Designing a minibinder against a 3CxxC-type domain

A phenylalanine on a strand, with leucine and alanine side chains nearby and polar residues around them, marks the binding site on this target, a 3CxxC-type domain-containing protein from Sordariomycetes. The structures and binding effects described here may be plausible, but all are computed, not measured.

Target sequence: MSTETRFSFMFPSLHDEIVDAVTEDMGEPWFNHDEDDVHADNEYATHVMGRFTCDNPTCSKGSWGSKKVAILIQRYRNNGYNAIVFNQRCGSCNALGTFEIDEKSYIERVAYRLKKWAGVRMERQPYSTKKGLPHRRELCEGCRLGYCQEG

Starting minibinder, 90 residues: NRRRRLRRRALYLVMFMKANPNEEGRLYEKMLELVREAGLSNEEAVKKMIRKLIKEEYGDQLSEEEIDIMVDMAYRQAKNMVKEEEEEQQ

Predicted structure:
Amino acid sequence: MSTETRFSFMFPSLHDEIVDAVTEDMGEPWFNHDEDDVHADNEYATHVMGRFTCDNPTCSKGSWGSKKVAILIQRYRNNGYNAIVFNQRCGSCNALGTFEIDEKSYIERVAYRLKKWAGVRMERQPYSTKKGLPHRRELCEGCRLGYCQEG
Amino acid sequence: NRRRRLRRRALYLVMFMKANPNEEGRLYEKMLELVREAGLSNEEAVKKMIRKLIKEEYGDQLSEEEIDIMVDMAYRQAKNMVKEEEEEQQ
């Protein structure tokens, strides 16, 4: 399926990293492979990072990075979860792409959310380290104007 | 299970709007601005305005029930994003 256009992706191969990150704090989670399972008892949307490659073979842009890749994290009974990462359209040709996720950003975001739902005491989210860069308001304005495709 | 499946579909559509700044992302950005301006205590007023935006974009494609569900999901996602932004600005 990686050669076909998709609206979203899942990364079950990263589950072992999530287990390693959270098990001592909340017990072992299980990954729900069924993206259509309607029985989630909680959900949270946030962002991860990665790079898209346009599926249009004649696209002049080819690829783009993004720091604002949408991810939906869902919780299921007995420490279950999944995480659904959403595709983006190419700004030049509007085609969907394939996606190479930044694994560190995924692991950090998913692990943080699972532990927070389990009631684990958490320090402030380290997402702010990129905030030593340009002002967040400026990034938000770029998203409003369609420039959120940058990594 | 029918209502849960409608909620799942609505959530999926809202998430795709959030992910795509060219067309659907502009709608989502308007929703974020509504939440920011109204504050988190004005839920029903913000939902009425979000409903107008969704009906303008999808009114010919969705039933009133689907729109109601989508409004709830869009508000929840926008509220969570605004809360996350406020925490990051500390």

At the start, the binder's first helix lays L11, Y12, M15 and F16 across a surface that includes the target's F86, L72, A45 and F7. Its fourth helix meets the target's E43, Y44 and H47.

What does Q90→E do to the starting design? Predicted affinity is about the same. The binder's terminal glutamine only grazes the target's R124, and glutamate finds no lasting partner. Contacts shift elsewhere, but the start remains the running best.

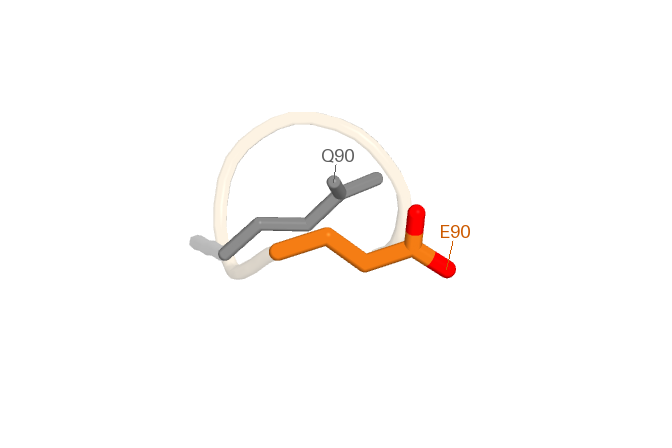
Q90→E, with the old binder laid onto the new pose, the old side chain gray and the new orange; target residues, blue in close-ups, are too distant to appear. In every panel, a dashed line is a polar contact in that particular model; the text follows the consensus of the predictions, so the two can differ.

How does M15→L fare? The variant is a poorer predicted binder. Methionine nestles among the target's A45, A70, L72 and F86, whereas the leucine variant cannot be placed reliably. Leucine is also hydrophobic, so its shorter, branched shape may be the difficulty.

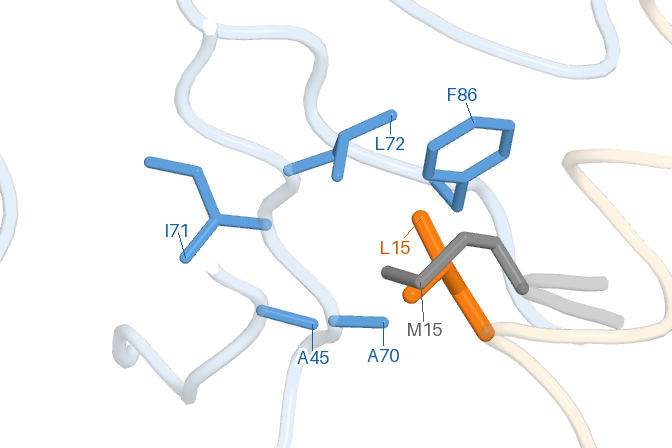
M15→L beside the target's A45, A70, L72 and F86.

What follows from R76→L/E84→L? Predicted affinity is lower. The binder's R76 forms a salt bridge with the target's E43, while E84 brushes target residues Y44 to T46. With the leucines, the binding mode is uncertain. Losing the charge pair is a plausible cause, though this round cannot separate the replacements.

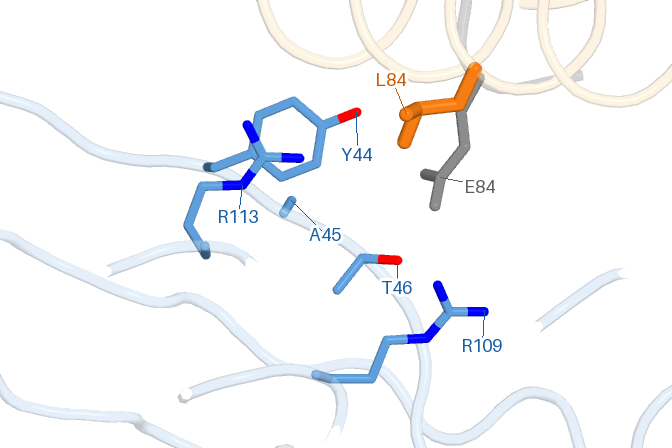
E84→L near the target's Y44, A45 and T46, with the variant laid onto the earlier pose.

Does N80→S change anything? Yes, it makes a poorer predicted binder. Asparagine rests against the target's Y44, and the serine variant has no dependable placement. Serine may be too short to reach the tyrosine from the fourth helix.

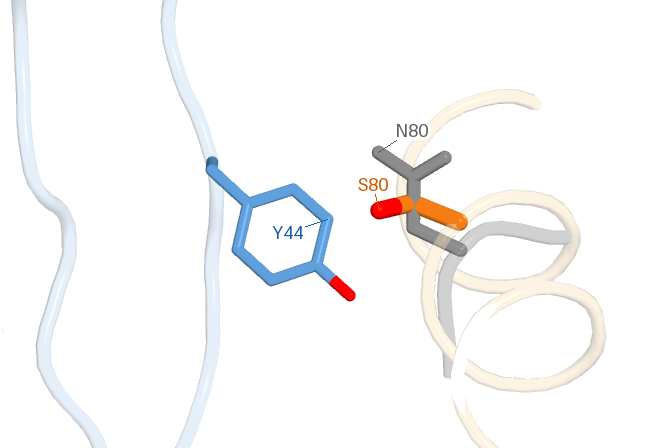
N80→S beside the target's Y44, with the variant laid onto the earlier pose.

What comes of the charge reversal K18→E? Predicted affinity is lower. Lysine lies against the target's H47, and with glutamate no clear arrangement emerges. The shorter reach, the negative charge or both could be responsible.

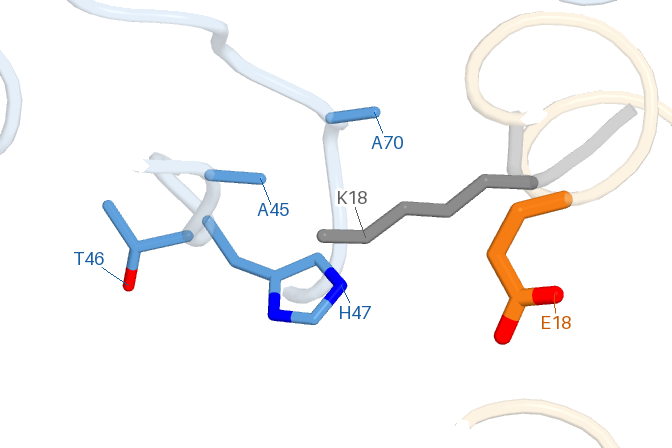
K18→E near the target's T46 and H47.

How does R4→T/M15→F compare with the running best? It is a poorer predicted binder, so the starting design stays. The binder's R4 touches the target's V38 and hydrogen-bonds to H39, while its M15 occupies the hydrophobic patch. The variant's position is unresolved. Threonine may lack arginine's reach, or a rigid ring may fit less well than methionine.

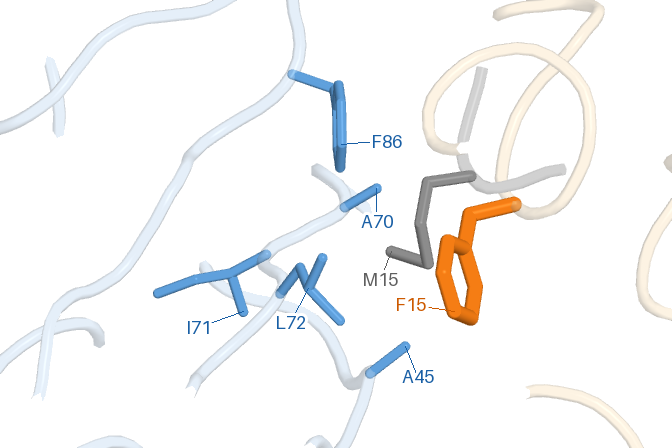
M15→F among the target's A45, A70, L72 and F86.

What happens with R8→H/N20→Q? Predicted affinity is far higher, and both replacements enter the running best. Histidine keeps arginine's hydrogen bond to the backbone of the target's E35 and also settles against D36 and V38. Glutamine keeps asparagine's bond to the target's R89 backbone and adds one to that of N87, perhaps because it is a carbon longer. The binder's F16 also gains contact with the target's F86, while its K18 leaves the target's H47. Either replacement, or both, could account for the gain.

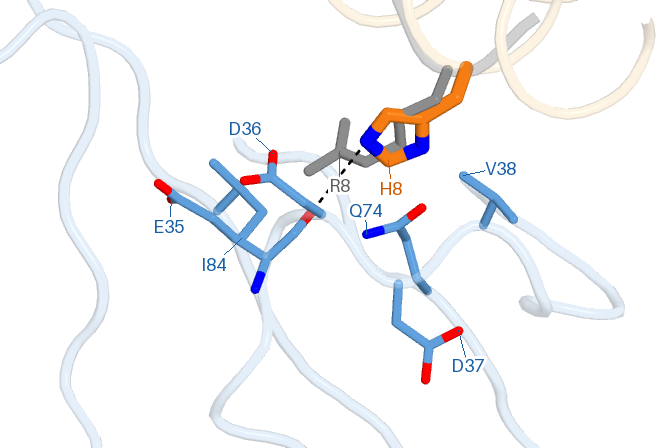
R8→H beside the target's E35, D36, D37 and V38.

Where does N22→H/E84→N lead? It gives a far poorer predicted binder. In the running best, N22 only skims the target's R89 and N94, but E84 now leans on the target's Y44 and hydrogen-bonds to it. The variant cannot be positioned with confidence. Shorter, neutral asparagine might lose that bond, though the histidine may also contribute.

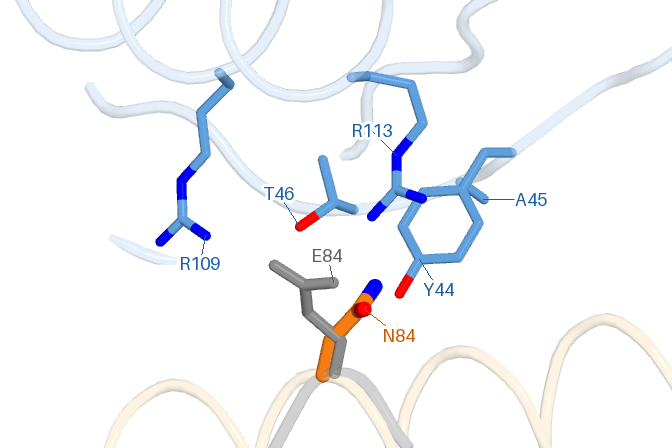
E84→N near the target's Y44 and T46, with the variant laid onto the earlier pose.

What is the effect of L11→F/M15→Y? Predicted affinity is lower. Phenylalanine keeps leucine's contacts with the target's E43 and L72; tyrosine keeps the target's L72 and F86 but loses A45. The binder shifts, its F16 leaving the target's F86 and its E84 losing the bond to Y44, although its Y12 gains a bond to the target's Q74. The rings may together be too bulky for the original seating.

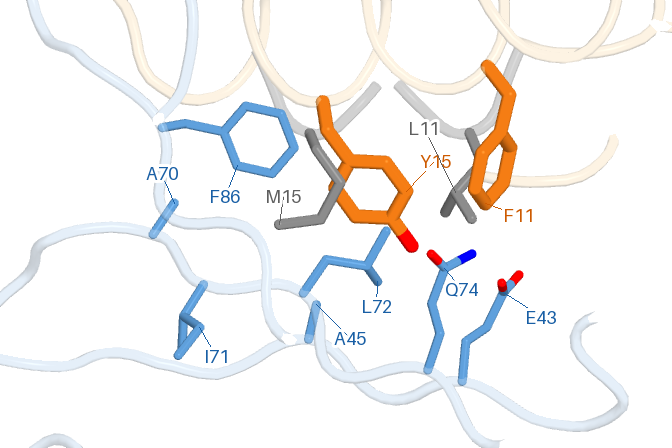
L11→F/M15→Y with the target's E43, A45, L72 and F86.

Does E88→Y/Q90→E make a difference? Predicted affinity is essentially unchanged, and the running best stands. Neither original residue holds on to the target. Tyrosine merely brushes the target's Y112 and K116 and glutamate stays free, suggesting that this end of the binder contributes little.

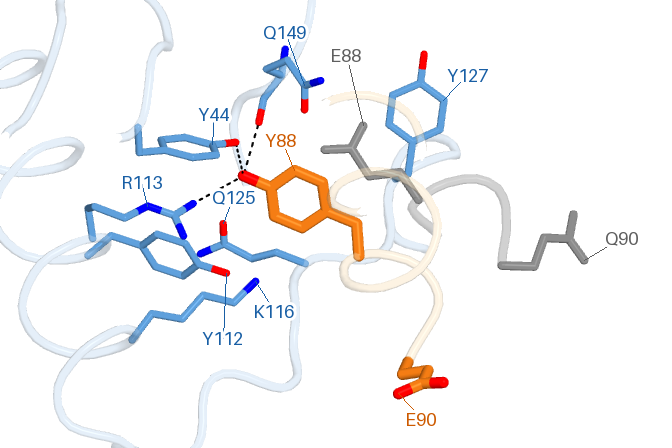
E88→Y/Q90→E near the target's Y112 and K116, with the old binder laid onto the new pose.

How does the design respond to Q20→M/E37→D? It becomes a far poorer predicted binder, with no trustworthy placement. A methionine side chain cannot reproduce glutamine's hydrogen bonds to the target's backbone at N87 and R89. That seems the likelier cause, since the binder's E37 has no stable target contact, but aspartate could also weaken the second helix.

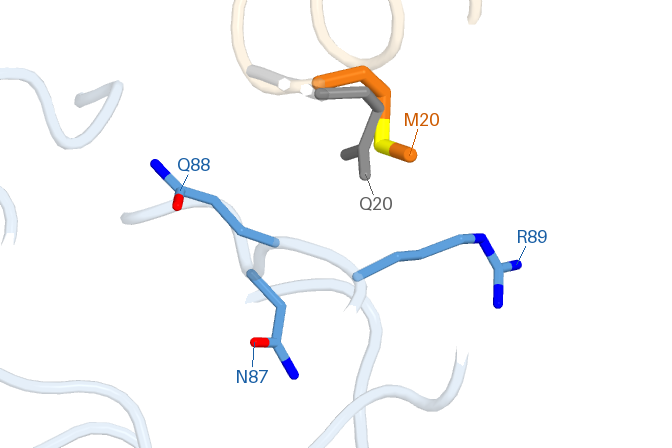
Q20→M beside the target's N87, Q88 and R89, with the variant laid onto the earlier pose.

What does L11→M/Y12→H bring? Predicted affinity is far lower. Methionine meets the target's E43 and L72 as leucine does. Tyrosine, however, hydrogen-bonds to the target's E35 backbone and presses on I84 and F86, all of which histidine only grazes. The binder's F16 also loses the target's F86. The contacts point to the smaller, more polar ring at position 12, although it is not tested alone.

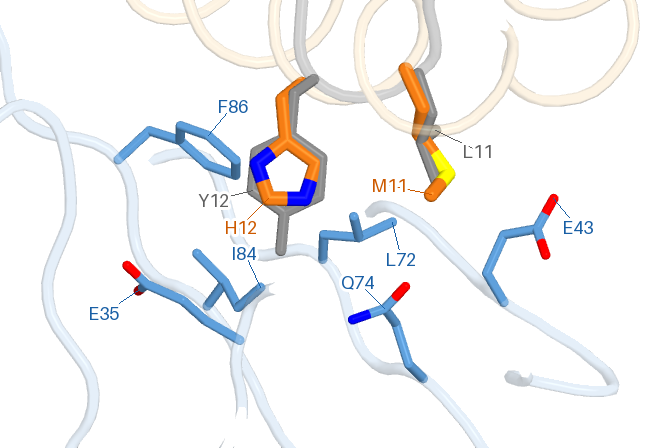
L11→M/Y12→H with the target's E35, E43, L72, I84 and F86.

How does H8→K turn out? The variant is a better predicted binder and becomes the running best. Lysine gives up histidine's contacts with the target's E35, D36 and V38. Instead it lies along the target's D37, bonds to that residue's backbone, and hydrogen-bonds to Q74 and Y76. A flexible chain ending in an amino group seems well suited to these acceptors beside an acidic loop. The binder's Y12 also gains a bond to the target's Q74, while its F16 loses contact with F86.

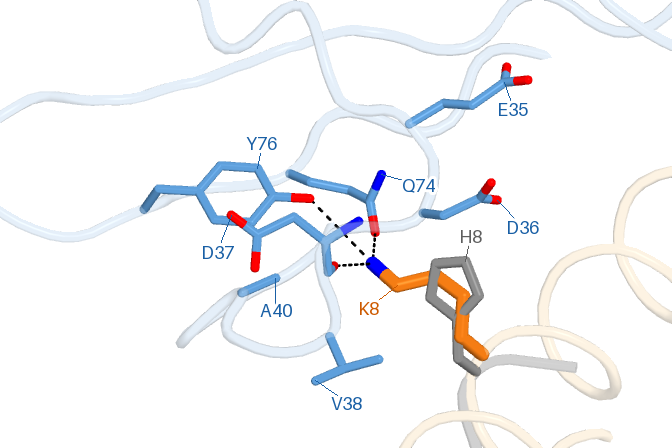
H8→K with the target's D37, Q74 and Y76.

What results from Q77→I? Predicted affinity is higher, and the replacement is carried forward. Glutamine lightly touches the target's E43 and A45, and isoleucine only skims A45, so direct contacts explain little. Elsewhere, the binder's F16 regains the target's F86, and the target's H47 gains a hydrogen bond with the binder's K18 and contact with its M81. Isoleucine may help the helices settle against the target.

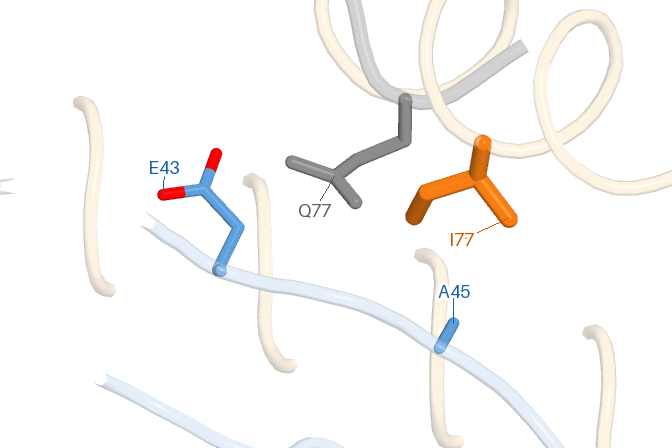
Q77→I near the target's E43 and A45.

What about D60→N? Predicted affinity holds about level, so the replacement is not kept. Neither side chain at this binder loop position engages the target steadily, although the binder's E84 picks up contact with the target's Y44.

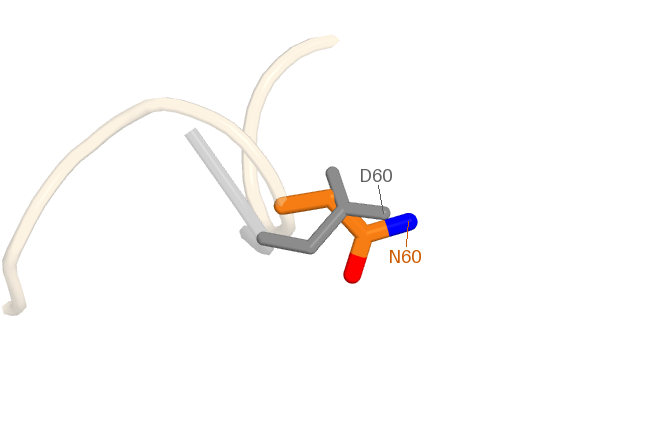
D60→N, with no target residue near enough to be drawn.

The best design overall carries R8→K/N20→Q/Q77→I and is a far better predicted binder than the start, with a confidently modelled interface.

Its sequence: NRRRRLRKRALYLVMFMKAQPNEEGRLYEKMLELVREAGLSNEEAVKKMIRKLIKEEYGDQLSEEEIDIMVDMAYRIAKNMVKEEEEEQQ

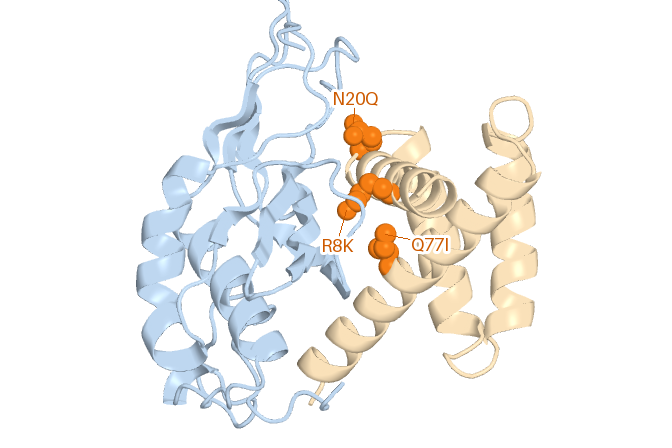
The whole final complex, with the target pale blue, the binder pale orange and the side chains that differ from the start as orange spheres.

The predictions favor a first helix that covers the target's hydrophobic patch with well-matched shapes: binder L11 against target L72, flexible M15 against A45, L72 and F86, and F16 against F7, F86 and L96. The binder's Y12 suits the patch's edge, touching the target's F86 while hydrogen-bonding to E35 and Q74. On either side, they favor long hydrogen-bond donors, with binder K8 reaching the target's D37 backbone and Q74, and binder Q20 reaching the backbone of N87 and R89. In support, the binder's K18 and M81 meet the target's H47, its N80 meets Y44, and isoleucine is preferred to glutamine at its position 77.

The predictions disfavor leucine at binder position 15, glutamate at 18 and serine at 80. With less certainty, because the replacements come in pairs, they also argue against aromatic rings at 15, histidine at 12, a nonpolar side chain at 20, and removing the charges at 76 and 84. Replacements tried at 60, 88 and 90 leave predicted affinity about where it was.